Antibody design against a tetratricopeptide repeat protein

Target, a tetratricopeptide repeat protein: MYQESLKISKELGDRSGIVRTLWQMGQIFQEKGNYKEALRCYHNASAIFYELDLPYKDLAGRLIAALKEEIGDALFDKYYEEVTADE

Starting antibody Fv, with the heavy and light chains each numbered sequentially: VH: EVQLLESGPELVRLGASVKVSCKASGYNFTDGIMYWVKQSHGKSLEWIGYIIPYIEITSYNQKFKGKATLTVDKSSSTAFMHLNSLTSEDSAVYYCARSNYHTMSYPDEIYWGQGTSVTVSS VL: DIVMTQAAPSVPVTPGESVSISCRSSKSLVDSDGYNDLYWFLQRPGQSPQLLIYRASNRASGVPDRFSGSGSGTAFTLRISKVEAEDVGVYYCMQGVYAPHTFGGGTKLDVK

All structures and binding effects described here are computed predictions, and none has been measured.

Step 1. Heavy T30->I and I33->F, both in CDR-H1, are predicted to impair binding. In the starting design, the backbone of heavy T30 hydrogen-bonds to target Y56, and heavy I33 rests against the same tyrosine. The variant has no reliable modelled pose, so crowding by the phenylalanine is only a guess. The starting design stays.

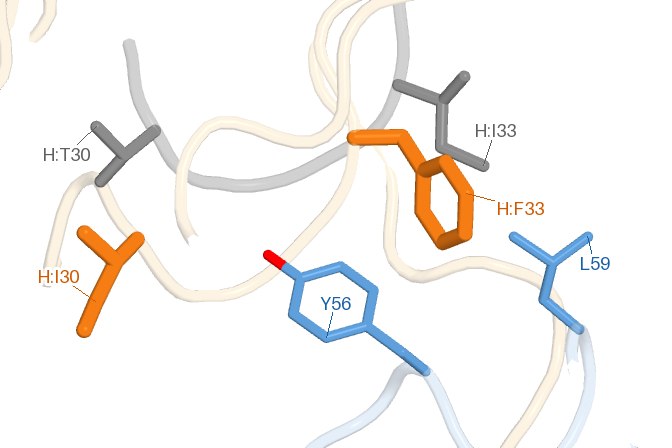
Heavy T30->I and I33->F near target Y56 and L59, with old side chains gray, new ones orange and target residues blue. These views use one predicted model apiece and draw its polar contacts as dashes; a bond that most other predictions lack is treated as absent in the text.

Step 2. With heavy I55->L and I57->L in CDR-H2 and M104->P in CDR-H3, predicted affinity is higher. Heavy 55 keeps its contact with target S16 and its backbone hydrogen bond to R20. Target F49 passes from heavy 55 to heavy 57, which still lies against target R20 and W23. The proline gives up a backbone hydrogen bond to target D58. Leucine may fit this largely nonpolar patch better, though no substitution is tested alone. All three are kept.

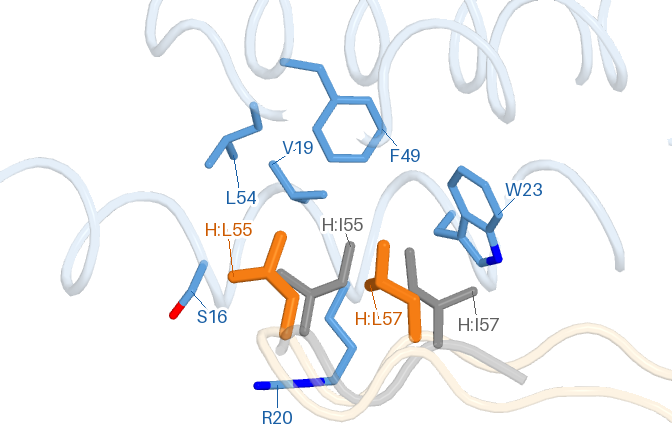
Heavy I55->L and I57->L with target S16, R20, W23 and F49.

Step 3. Heavy Y50->L and L55->I, both in CDR-H2, are predicted to impair binding severely. In the best design so far, heavy Y50 contacts target W23 and heavy L55 contacts target S16. The variant cannot be placed with confidence. Since the starting design accommodates heavy I55, losing the aromatic ring at heavy 50 may contribute. Neither is kept.

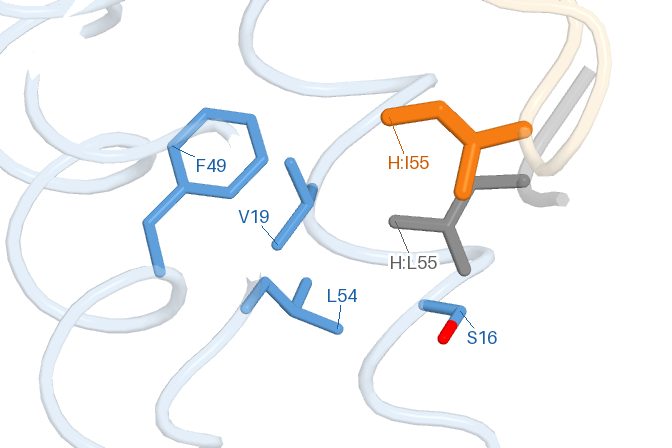
Heavy L55->I among target S16, V19, F49 and L54.

Step 4. Light Y98->L and H101->F in CDR-L3 raise predicted affinity. Neither old residue has a stable contact with the target. Light L98 now lies against target A65 and E69, and light F101 grazes target R62. Nonpolar side chains can cover the carbon stretches of charged residues, which may help here. Both carry forward.

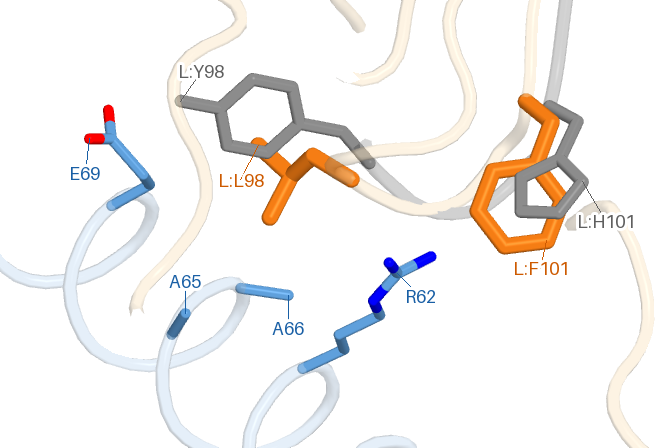
Light Y98->L and H101->F beside target R62, A65, A66 and E69.

Step 5. For heavy Y50->W and S59->D in CDR-H2, with light D37->S in CDR-L1, predicted affinity is lower. The tryptophan makes fuller contact with target W23 and L59, and heavy 59 keeps its hydrogen bond to target Q27. However, light 37 loses its salt bridge to target R62, and a new hydrogen bond from heavy S105 may be a poor replacement for that charge pairing. The set is dropped.

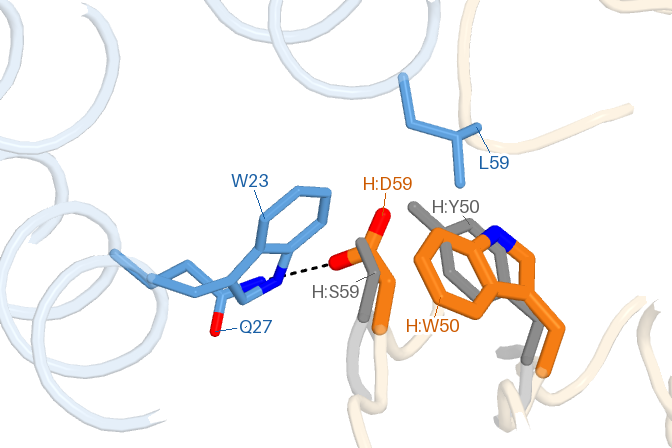
Heavy Y50->W and S59->D with target W23, Q27 and L59.

Step 6. Heavy Y54->E in CDR-H2, heavy T103->S in CDR-H3 and light A99->L in CDR-L3 are predicted to improve binding. Heavy 54 gives up target L54 but stays against target Y56 and adds a hydrogen bond to it. Light L99 reaches target L63, which the alanine does not, while heavy S103 only brushes the target. The new hydrogen bond and the leucine pairing are both plausible contributors. All three are adopted.

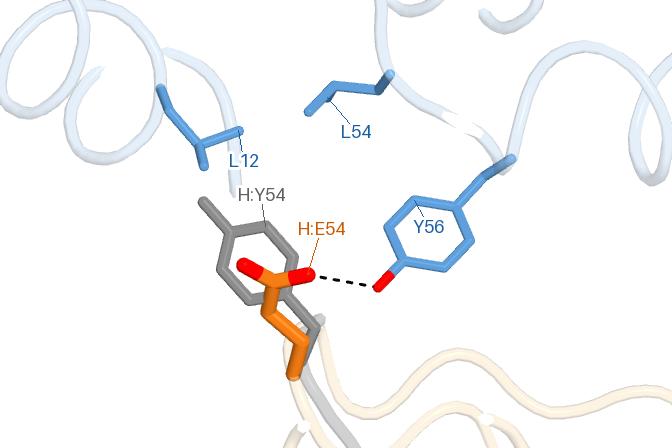
Heavy Y54->E near target L12, L54 and Y56.

Step 7. Heavy S99->G in CDR-H3, light Y35->D in CDR-L1 and light V97->E in CDR-L3 leave predicted affinity about the same. The first two positions have no lasting target contact before or after. Light 97 only skims target R62, and the glutamate forms no salt bridge with it. The best design so far is unchanged.

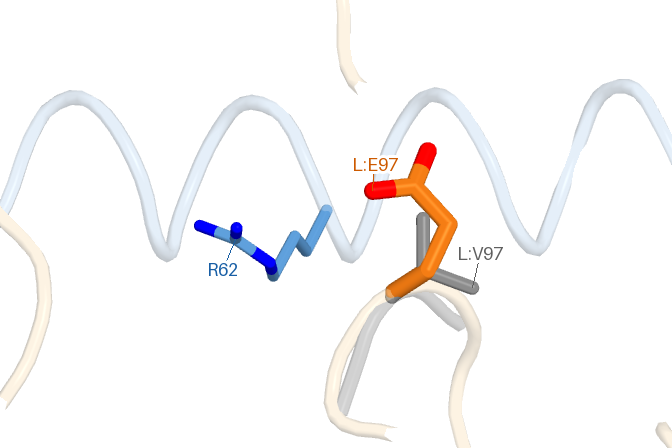
Light V97->E next to target R62.

Step 8. Predicted affinity is higher when heavy I52->A in CDR-H2 accompanies light V97->E. The alanine keeps contact with target Y56 but loses L59. Heavy L57 now reaches target Y56, although heavy L55 loses its backbone hydrogen bond to target R20. Light 97 again only skims target R62, so the likelier explanation is that a small residue at heavy 52 lets the loop settle differently. Both are kept.

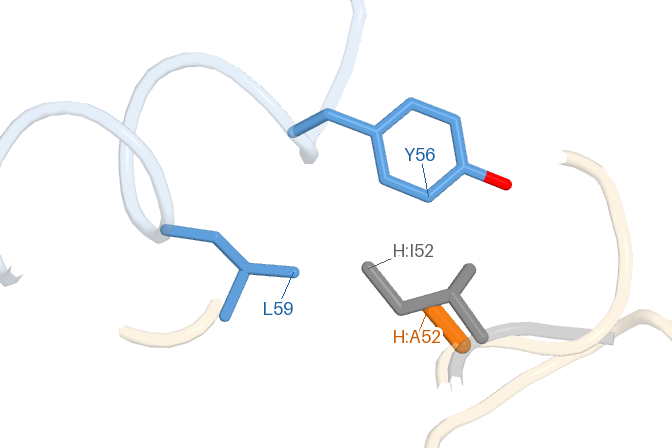
Heavy I52->A beside target Y56 and L59.

Step 9. Heavy L55->V and L57->I with light L99->W give much lower predicted affinity. In the best design so far, heavy L55 touches target L12, S16, F49 and Y56. Valine loses L12 and F49, while gaining V19 and a backbone hydrogen bond to R20. Heavy 57 trades target Y56 for F49, and light 99 loses its contact with target R62. Branching next to the backbone may suit the heavy positions poorly, or the tryptophan may be too large. None is kept.

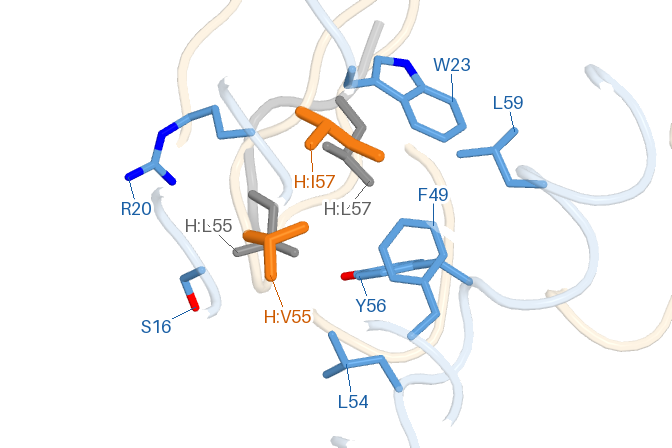
Heavy L55->V and L57->I with target S16, R20, W23, F49 and Y56.

Step 10. Heavy L57->Y with light L98->F is predicted to impair binding greatly. Heavy L57 sits against target R20, W23 and Y56, and light L98 against target E69. No dependable pose emerges for the variant. Either ring may be too bulky for a site that holds leucine, and both leucines stay.

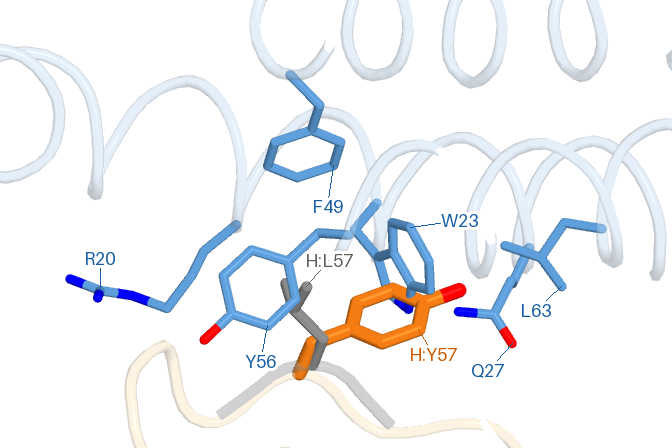
Heavy L57->Y, laid onto the earlier design's pose, among target R20, W23, F49 and Y56.

Step 11. Heavy Y106->D in CDR-H3 and light G96->T in CDR-L3 are predicted to improve binding. Heavy 106 has no stable target contact in either form, and light 96 keeps its backbone hydrogen bond to target R62, so these contacts do not explain the gain. Elsewhere, heavy framework residue K65 meets target E31, heavy Y101 meets target Y56 and light L99 meets target L63, suggesting an indirect effect. Both carry forward.

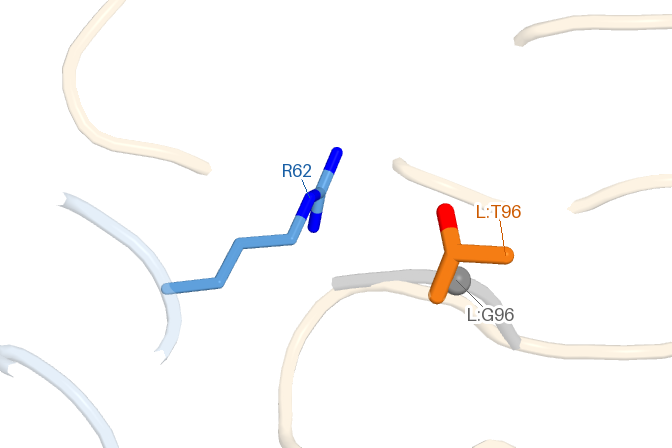
Light G96->T beside target R62.

Step 12. With heavy L55->A and light L98->A, predicted affinity falls sharply. Heavy L55 spans target L12, S16, F49 and Y56, and light L98 covers part of target E69. The variant has no trustworthy pose, but a methyl group probably cannot fill the space either leucine occupies. The pair is discarded.

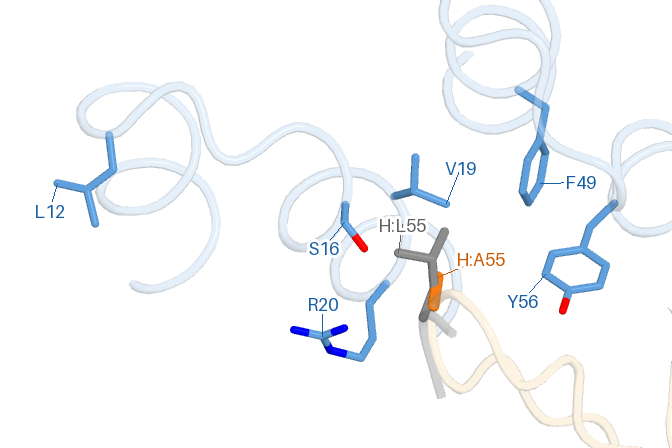
Heavy L55->A among target L12, S16, F49 and Y56.

Step 13. Heavy I33->L in CDR-H1 and Y101->S in CDR-H3 have little effect on predicted affinity. Either residue at heavy 33 contacts target L59. Heavy 101 loses target P55 and Y56, but heavy H102 takes over both, and heavy S103 hydrogen-bonds to target D58. The loop appears to compensate for the missing ring. Neither is adopted.

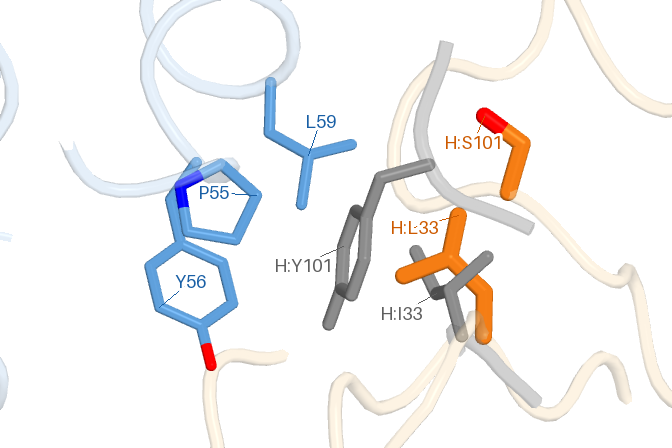
Heavy I33->L and Y101->S with target P55, Y56 and L59.

Step 14. Heavy A52->V and E54->S are predicted to impair binding markedly. The valine presses against target Y56, while the serine, unlike the glutamate, scarcely reaches it. Heavy L57 and Y101 also lose contact with that tyrosine. Added bulk at heavy 52 or shorter reach at heavy 54 may disturb the packing around it. Both are dropped.

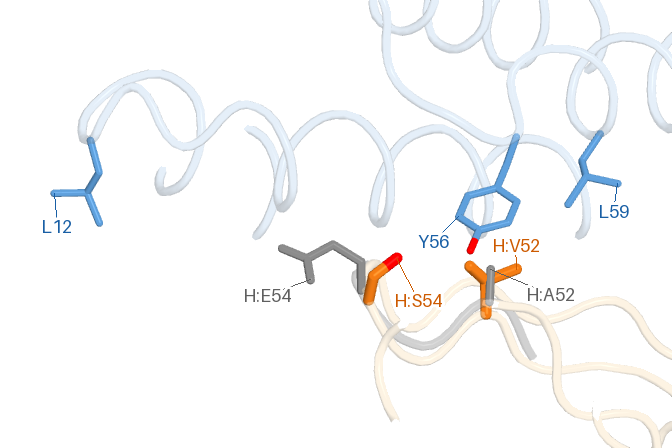
Heavy A52->V and E54->S near target L12, Y56 and L59.

Step 15. Predicted affinity is essentially unchanged by heavy I33->L with light D31->N in CDR-L1. Heavy 33 again keeps its contact with target L59, and light 31 holds no steady contact in either form. The best design so far stands.

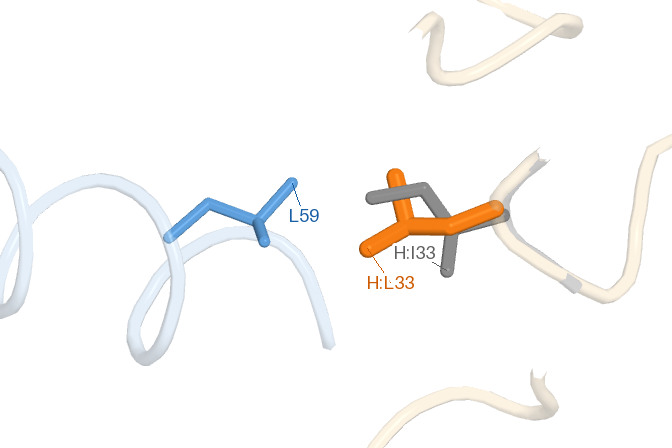
Heavy I33->L against target L59.

Step 16. Heavy L55->E, S59->Q and Y101->F give far lower predicted affinity. Before the change, heavy L55 occupies its mostly nonpolar patch, heavy S59 grazes target Q27 and L63, and heavy Y101 lies on target P55 and Y56. The variant's pose is uncertain. Placing a charge near target L12 and F49 is a likely cost, though it is not isolated. None is kept.

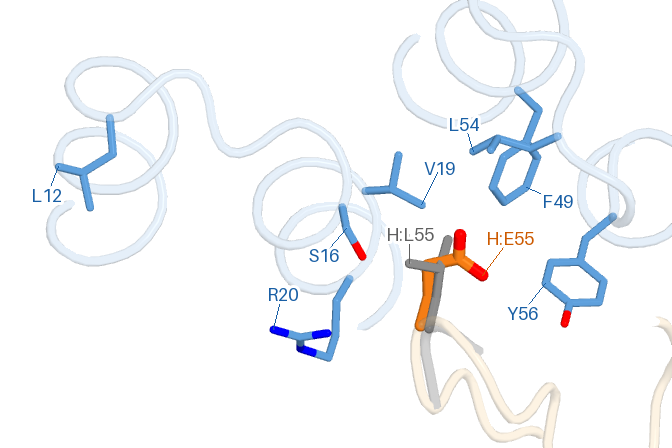
Heavy L55->E among target L12, S16, F49 and Y56.

The best design overall comes from step 11 and combines the substitutions of steps 2, 4, 6, 8 and 11. Its modelled interface is confident, and its predicted affinity is far higher than that of the starting design.

Final sequence: VH: EVQLLESGPELVRLGASVKVSCKASGYNFTDGIMYWVKQSHGKSLEWIGYIAPELELTSYNQKFKGKATLTVDKSSSTAFMHLNSLTSEDSAVYYCARSNYHSPSDPDEIYWGQGTSVTVSS VL: DIVMTQAAPSVPVTPGESVSISCRSSKSLVDSDGYNDLYWFLQRPGQSPQLLIYRASNRASGVPDRFSGSGSGTAFTLRISKVEAEDVGVYYCMQTELLPFTFGGGTKLDVK

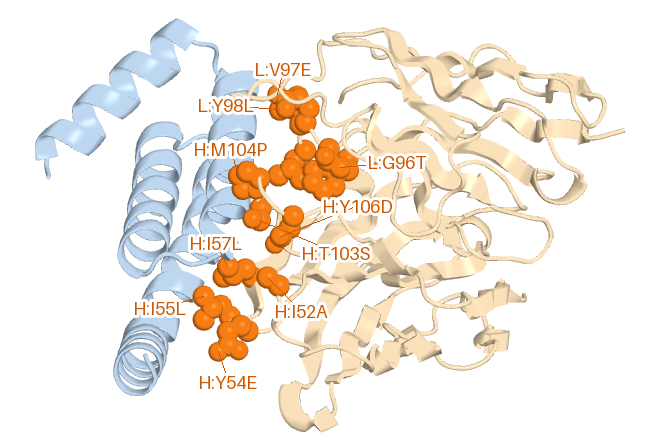
The whole final complex, with the target pale blue, the binder pale orange and side chains that differ from the start shown as orange spheres.

The predictions favor leucines at heavy 55 and 57, which together cover target L12, S16, R20, W23, F49 and Y56. Nearby, they favor a small alanine at heavy 52 and a glutamate at heavy 54 that reaches target Y56. Heavy Y50 and either isoleucine or leucine at heavy 33 cover target L59, while heavy Y101 appears replaceable.

On the light chain, they favor nonpolar L98, L99 and F101 against target E69, L63 and R62. Polar contacts complete the interface: salt bridges from light K27 to target E69 and heavy K65 to target E31, and backbone hydrogen bonds from light T96 to target R62 and heavy T58 to target W23 and Q27.

The predictions argue against shrinking or charging heavy 55, returning to isoleucine or valine at heavy 55 or 57, and placing aromatic rings at heavy 33, heavy 57, light 98 or light 99. Replacing heavy Y50 or light D37 also accompanies lower predicted affinity. Because every step combines substitutions, these preferences for single positions remain inferences.